The target is a glutathione transferase from mosquitoes (Culicidae), a member of an enzyme family that conjugates glutathione to reactive compounds. Its site combines helices and loops, with aliphatic and aromatic side chains bordered by polar and charged ones.

The target sequence, which may cover one domain of the protein, is: MSNLVLYTLHLSPPCRAVELTAKALGLELEQKTINLLTGDHLKPEFVKLNPQHTIPVLDDNGTIITESHAIMIYLVTKYGKDDSLYPKDPVKQARVNSALHFESGVLFARMRFIFERILFFGKSDIPEDRVEYVQKSYELLEDTLVDDFVAGPTMTIADFSCISTISSIMGVVPLEQSKHPRIYAWIDRLKQLPYYEEANGGGGTDLGKFVLAKKEENAKA

The starting design, a 90-residue minibinder, is: SKLERNLRYIAMMDKAFSIVKKKGYGDDEGYKLLKAMWDNIKANPDSELFDNEVLQGFMENFSERAQKALEDGQPINMESDFLSLLALFM

Backbone model:
């Protein structure tokens, strides 16, 4: 029996991306949701393994992997029955890596730039230039979707990474179907996965809803 | 020093929790969750977690709101604050 432990929080897009990957591979992860009452993620022994204090963190029989994209690549490479989710072909792999970097550096970074104001700094406004940055990210993603999936004609871990973030951003910065029909078609394709709702569905929409609720709460202070 | 800064943050947050408890939040579920999380964070005052500017912003904002609850009776939603602090680890 594989002893794969994931330190995780379902509200977190990168954690949901890893869960999507594990489900696609048929892997069972022992999920340790960050338990703030016990503080496992803050104990010195855990902090030594993860000095960045981030989730997700994978523990594969003592091998500690941080960063969601690294975890996803590791899982496909070590436990995948084939290479479909992270192709070994250099050109296909370069396209997957490019989409993964786009997710980190553009989608997730711009989401964080908006969400941090509300979640941690008590702000009730979202500057228009930050909204525009996210909207430009939607334009870039729409243009990238010339095939059915973000890195090409078949599904890869890049789709799992992008959908986990998009499903949360779109609850705060509207994603208009008339402007982004390819993104909506892509979302619909991913929602047909039998594990989509468990791994991403509610968690994706819950983060956006929480941010909007917190924004309203900050406005009343 | 960094340790002196961290201890000042710890003192500020401990005062904020004392204030909200004195205002009657001691049995509030959000208070219990947030306090438990805070107790685990402060258990390592040397932690580089205190260098995180997002955590610093949260601590300052929470402390300010606790003081306003004392001065003006403004309600404070600590279950929401607990969820915000969970996002620190995203």
């Amino acid at each position: 029996m594989s002893n794969l432990v994931l330190y995780t929080l379902h509200l977190s897009p990168p954690c949901r991306a890893v869960e999507l990957t594990a489900k696609a591979l048929g892997l069972e992860l022992e999920q340790k949701t960050i338990n703030l009452l016990t503080g496992d993620h803050l104990k010195p022994e855990f902090v030594k393994l993860n000095p960045q204090h981030t989730i997700p963190v994978l523990d594969d029989n003592g091998t500690i992997i941080t960063e969601s994209h690294a975890i996803m690549i590791y899982l496909v490479t070590k436990y995948g029955k084939d290479d479909s989710l992270y192709p070994k072909d250099p050109v296909k792999q370069a396209r997957v890596n490019s989409a993964l970097h786009f997710e980190s550096g553009v989608l997730f970074a711009r989401m964080r730039f908006i969400f941090e104001r509300i979640l941690f700094f008590g702000k009730s406004d979202i500057p228009e230039d930050r909204v525009e940055y996210v909207q430009k990210s939607y334009e870039l993603l729409e243009d990238t979707l010339v095939d059915d999936f973000v890195a090409g004609p078949t599904m890869t871990i890049a789709d799992f990474s992008c959908i986990s973030t998009i499903s949360s951003i779109m609850g705060v910065v509207p994603l208009e179907q008339s402007k982004h029909p390819r993104i909506y078609a892509w979302i619909d394709r991913l929602k047909q996965l039998p594990y989509y709702e468990e791994a991403n569905g509610g968690g994706g929409t819950d983060l956006g809803k929480f941010v909007l609720a917190k924004k309203e709460e900050n406005a009343k202070a | 020093s960094k340790l002196e800064r961290n201890l000042r943050y710890i003192a500020m947050m401990d005062k904020a929790f004392s204030i909200v408890k004195k205002k009657g939040y001691g049995d509030d579920e959000g208070y219990k969750l947030l306090k438990a999380m805070w107790d685990n964070i402060k258990a390592n005052p040397d932690s580089e977690l205190f260098d995180n500017e997002v955590l610093q912003g949260f601590m300052e904002n929470f402390s300010e709101r606790a003081q306003k609850a004392l001065e003006d009776g403004q309600p404070i939603n600590m279950e929401s604050d607990f969820l915000s602090l969970l996002a620190l680890f995203m």

All structures and outcomes here are computed, with no affinity measurements behind them. Each design is compared with the baseline, the best design up to that point. Mutations always refer to the binder.

The first design, N77R, alters a loop asparagine that rests against target E217. Applied to the baseline, it is predicted to disfavor binding strongly. No reliable pose emerges, so contacts cannot explain why a positive charge fares poorly beside a glutamate.

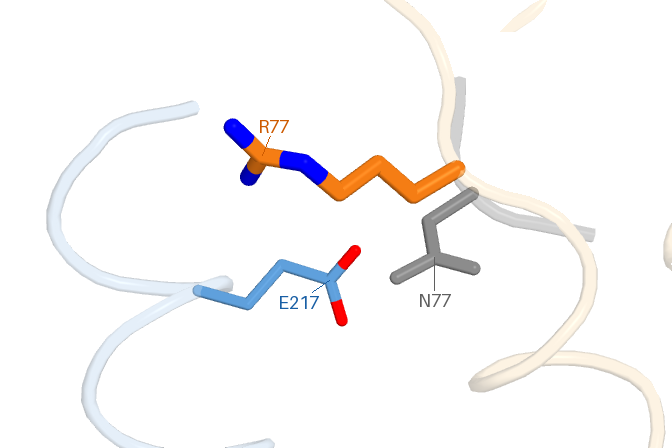
N77R beside target E217, with the old side chain gray, the new one orange and target residues blue, as in all close-ups. These views use one predicted model apiece and draw its polar contacts as dashes; the text follows the consensus of the predictions, so the two can differ.

N40F+N77D changes that residue together with N40 in helix 2, which hydrogen-bonds to the backbone of target L36 and lies against G39. The pair greatly reduces predicted affinity, and the binder cannot be placed with confidence. Phenylalanine cannot supply that hydrogen bond and aspartate may repel target E217, but their effects are not separable.

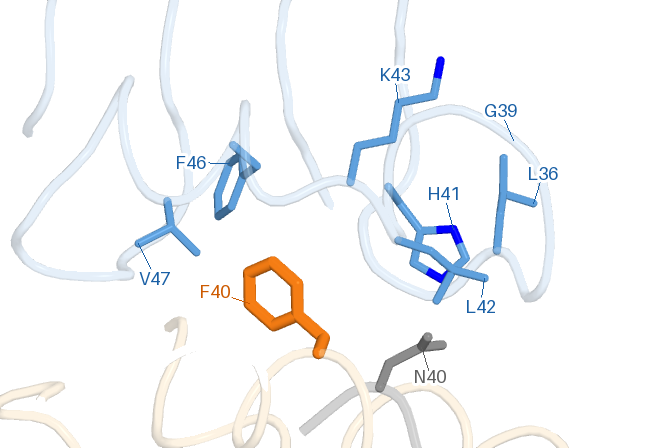
N40F near target L36, G39, H41 and L42.

E48S shortens a loop glutamate that only grazes target H53. According to the structural model, binding is essentially unaffected. The serine hydrogen-bonds to H53, and binder V54 and N61 gain contacts with target E116 and F121, yet these bring no clear benefit and the baseline stands.

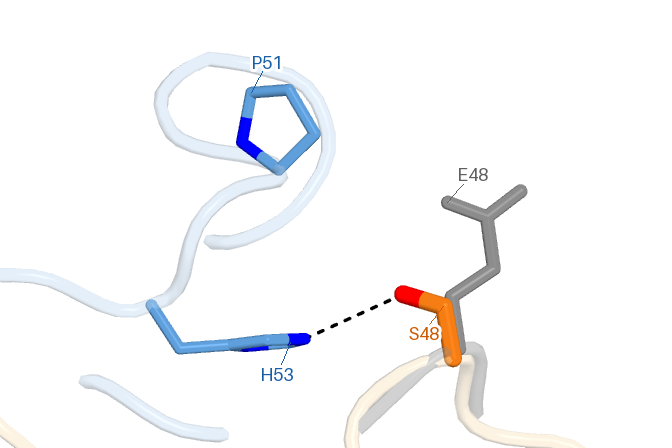
E48S with target P51 and H53.

S47L+F89R replaces a loop serine at the edge of target H53 and a helix 4 phenylalanine nestled among target I34, H41, L42, H53 and I55. If both are applied, binding is predicted to fall steeply. There is no dependable pose. Placing a charge in a largely nonpolar pocket is a plausible cause, though S47L may contribute.

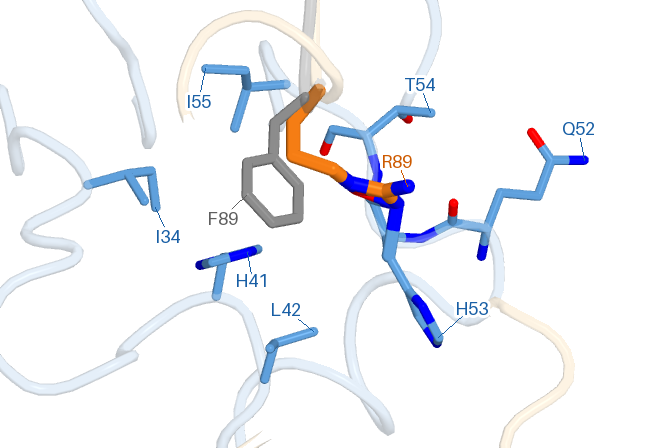
F89R among target I34, H41, L42, H53 and I55.

In M37Y+D81N, the helix 2 methionine originally touches target L36, and the helix 4 aspartate forms a salt bridge with target K214. We would expect binding on par with the baseline's. The tyrosine meets target L37 and hydrogen-bonds to H41, while the salt bridge disappears. Gains and losses may cancel, and neither mutation is kept.

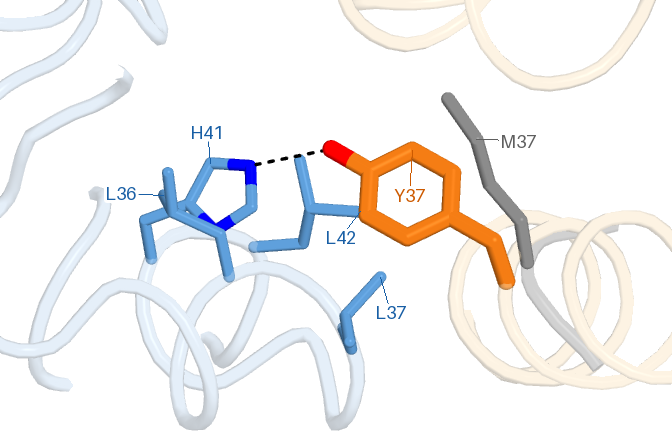
M37Y with target L36, L37, H41 and L42.

A87L enlarges a helix 4 alanine that contacts target F120. The mutation is predicted to favor binding and enters the baseline. Leucine reaches target L9, L11, L119, L207 and F210, although binder M90 loses its contacts with target S12 and L207. The gain probably comes from filling a hydrophobic pocket that alanine leaves largely empty.

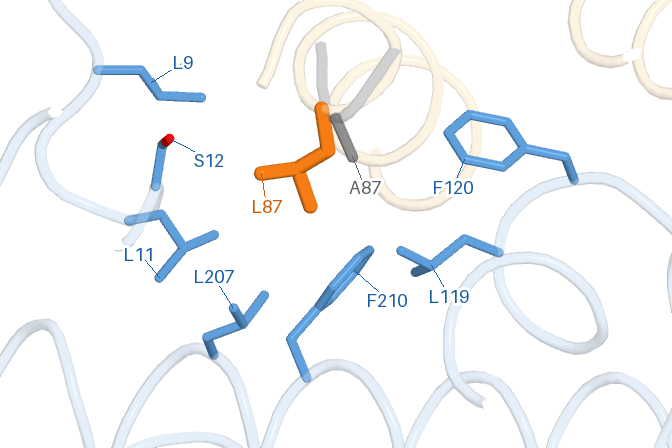
A87L among target L9, L11, L119, F120, L207 and F210.

L33I concerns a helix 2 leucine with no persistent target contact in this baseline. The substitution reduces predicted affinity. Isoleucine only brushes target L37, so the interface offers little explanation; its β-branched side chain may suit the helix less well.

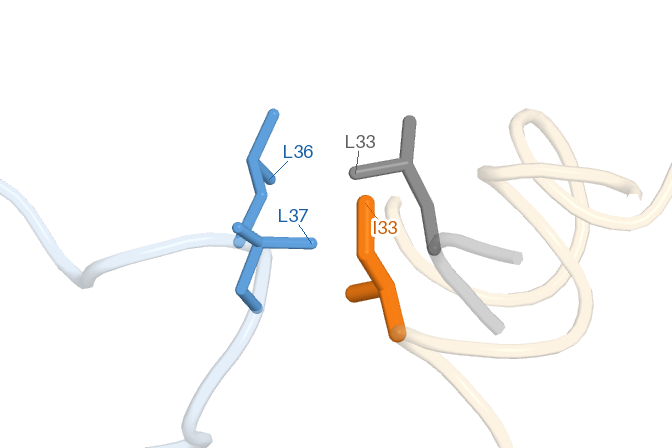
L33I near target L36 and L37.

Q74Y+F89L changes a loop glutamine that skims target K220 and A221, along with the phenylalanine now held against target H41, L42 and H53 and backbone-bonded to I55. The model predicts decreased binding. Tyrosine settles against A221, but leucine makes only marginal contacts and loses the backbone hydrogen bond. This pocket may need an aromatic ring, although F89L is not tested alone.

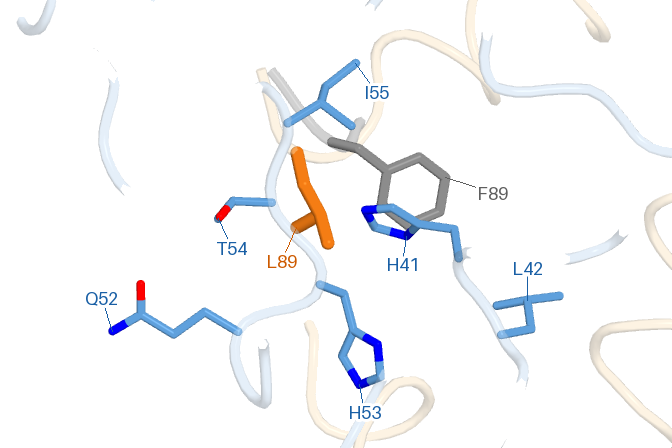
F89L with target H41, L42, H53, T54 and I55.

N61L+L86R replaces a helix 3 asparagine lying against target F121 and a helix 4 leucine lying against target L9. With both applied, binding is expected to drop sharply, and no credible pose is found. Arginine may be poorly accommodated beside the nonpolar L9, but N61L could share the responsibility.

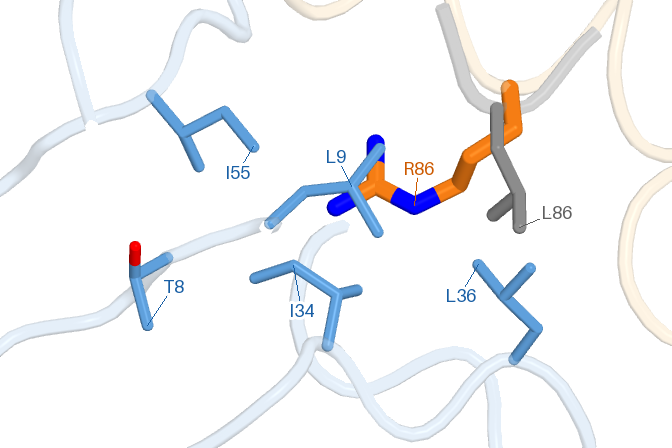
L86R near target L9, I34 and L36.

L34I+S84L pairs a helix 2 position lacking steady target contact with a helix 4 serine that hydrogen-bonds to the backbone of target L119. We would expect much weaker binding than the baseline's. The complex is too uncertain to inspect, but leucine lacks the hydroxyl for that bond and may crowd a close approach. The share of L34I is unknown.

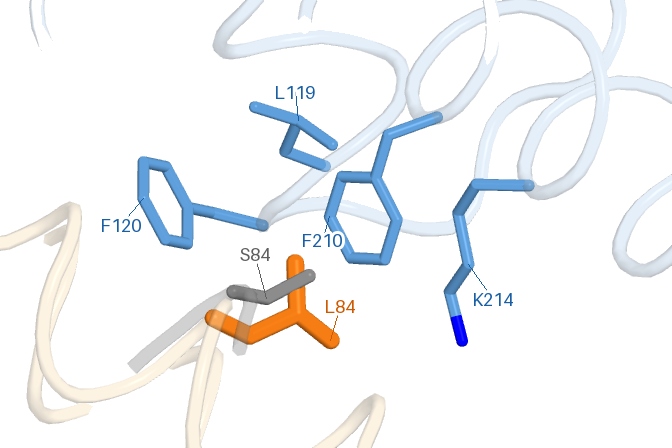
S84L near target L119, F120, F210 and K214.

E48S+L83I revisits the loop glutamate, here without steady target contact, and changes a helix 4 leucine touching target L11 and F210. The pair is predicted to favor binding, and both are carried forward. The serine lightly touches target P51 and H53, isoleucine retains only F210, and binder F89 regains packing against target I55. The earlier neutrality of E48S hints at a subtle improvement in fit from L83I, but that comparison involves a different baseline.

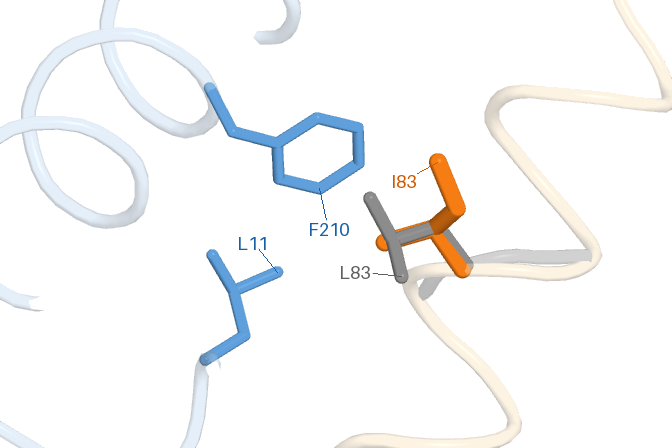
L83I with target L11 and F210.

D81N+L87F alters the salt-bridge partner of target K214 and the leucine in the pocket between target L9 and F210. The pair is neutral with respect to predicted affinity and is not retained. Phenylalanine keeps the pocket contacts and adds target F120, which binder L88 no longer touches, while the salt bridge is lost. The pocket appears to have room for a ring.

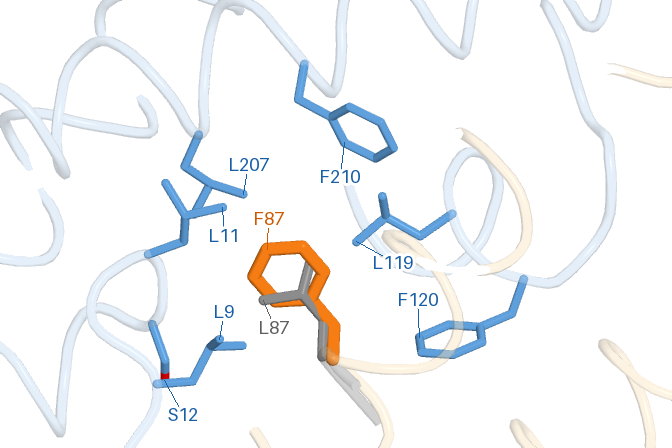
L87F among target L9, L11, L119, F120, L207 and F210.

N40H+L85E replaces the asparagine now hydrogen-bonded to the backbone of target L37 and a helix 4 leucine just touching target F120. According to the model, binding decreases greatly, with no trustworthy pose. Histidine may not reproduce the amide's geometry, or glutamate may disturb nonpolar packing around helix 4.

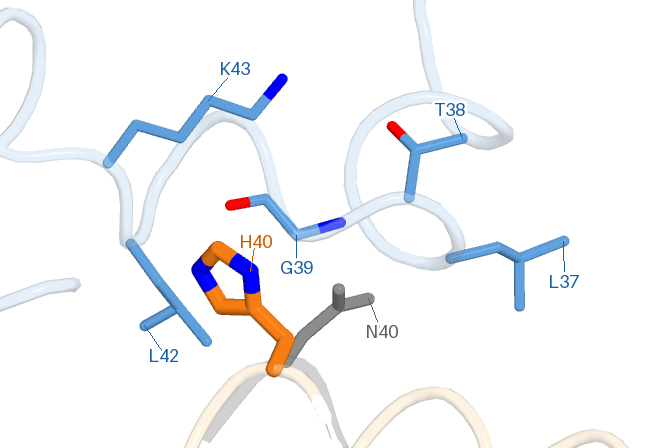
N40H, laid onto the baseline's pose, near target L37, T38 and G39.

L86E+L87F changes neighboring leucines, the first against target L9 and L36 and the second in the pocket reaching target F210. If both are applied, predicted binding falls a long way. Phenylalanine preserves the pocket contacts, whereas glutamate scarcely reaches L9 and leaves L36. Since L87F is tolerated alongside D81N, the charge at position 86 is the likelier cause.

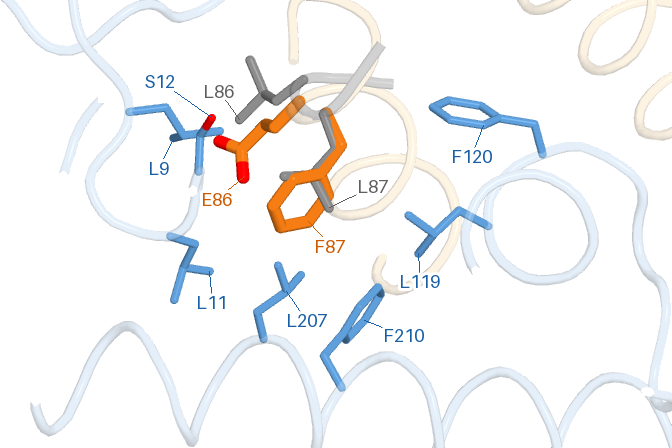
L86E+L87F with target L9, L11, L119, L207 and F210.

L49H substitutes a loop leucine resting on target H53. We would expect binding weaker than the baseline's. Histidine keeps that contact and adds a hydrogen bond, but binder S80 loses its bond to target E217 and binder F89 its packing against target I55. The local gain may come at the cost of fit elsewhere.

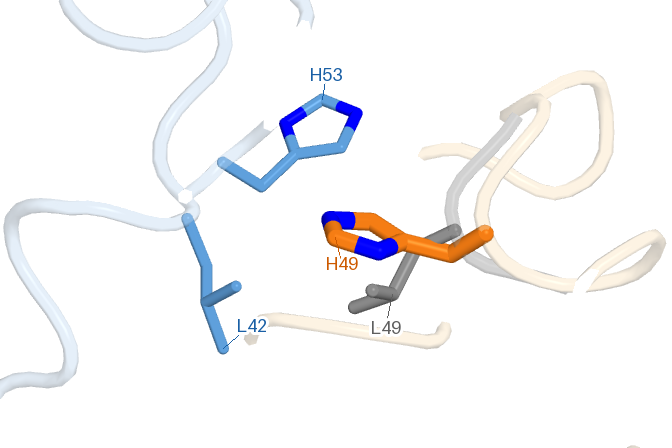
L49H with target L42 and H53.

F17L+V54P changes a helix 1 phenylalanine with no lasting target contact and a helix 3 valine against target F120. The pair is predicted to favor binding and joins the baseline. Proline remains on F120 and L17 stays clear of the target, while binder S48 bonds to target H53 and binder M90 meets target M111. Proline may stiffen the beginning of its helix, though neither mutation can be credited separately.

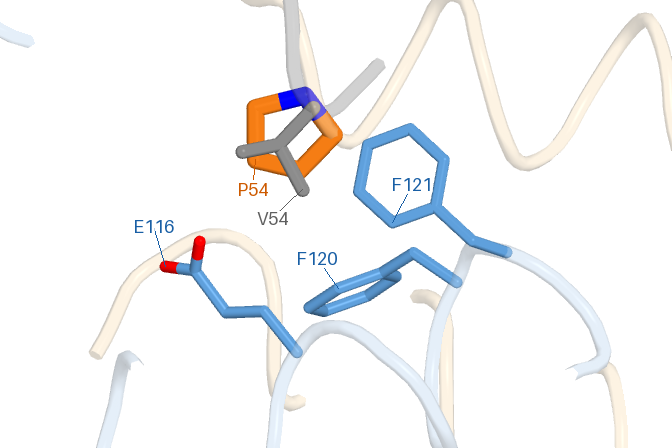
V54P with target E116, F120 and F121.

P54Y+L86Y replaces that proline on target F120 and the leucine now touching target L9, I34 and L36. The substitutions greatly reduce predicted affinity. Both tyrosines extend their contacts, hydrogen-bonding to target E116 and the I34 backbone respectively, although binder F89 loses target L42. The contacts alone do not explain so large a decline; the added bulk may strain the fit.

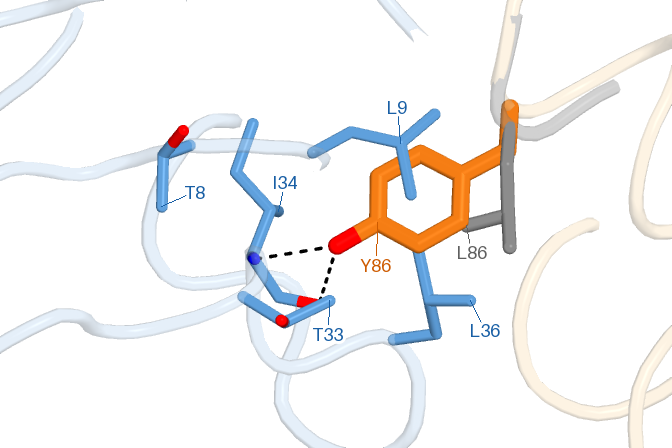
L86Y with target L9, T33, I34 and L36.

G57H introduces a side chain in helix 3, where glycine lightly touches target F120 and F121. The model predicts a large decrease in binding. Histidine lies against F121 but no longer touches F120, suggesting that its bulk hinders the helix's close approach to these rings.

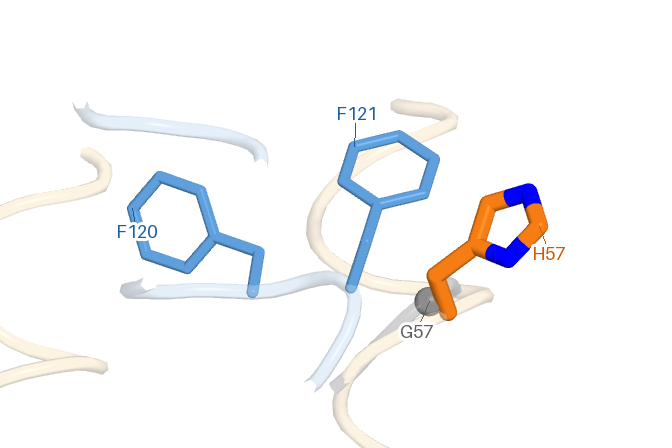
G57H beside target F120 and F121.

The best design overall carries F17L+E48S+V54P+L83I+A87L. It is predicted to bind far better than the starting design, with a confidently modelled interface.

Its sequence is: SKLERNLRYIAMMDKALSIVKKKGYGDDEGYKLLKAMWDNIKANPDSSLFDNEPLQGFMENFSERAQKALEDGQPINMESDFISLLLLFM

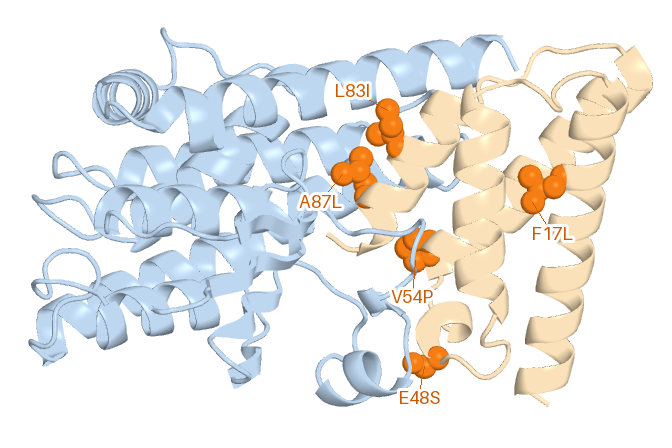
The final complex, with the target pale blue, the binder pale orange and side chains that differ from the start shown as orange spheres.

The predictions favor a binder anchored by the hydrophobic face of helix 4. Position 87 calls for a substantial nonpolar side chain, with leucine filling the pocket of target L9, L11, L119, L207 and F210. Leucine at 86 covers target L9, I34 and L36, isoleucine at 83 meets target F210, and phenylalanine at 89 fits among target H41, L42, H53 and I55. Target F120 is enclosed by binder P54, F58 and L88, with glycine preferred over histidine at 57.

Around this core, the predictions favor retaining binder N40 and S84, which bond to the target backbone, N77 beside target E217, and L49 on target H53, with S48 bonding alongside. The salt bridge from binder D81 to target K214 appears less critical. The changes to avoid are charges at 85, 86 or 89 and added bulk at 40, 54, 57, 84 or 86, although most of these are tested only in pairs. Extra contacts and hydrogen bonds do not by themselves raise predicted affinity; the clearest single gain comes from filling a nonpolar pocket with a side chain that fits it.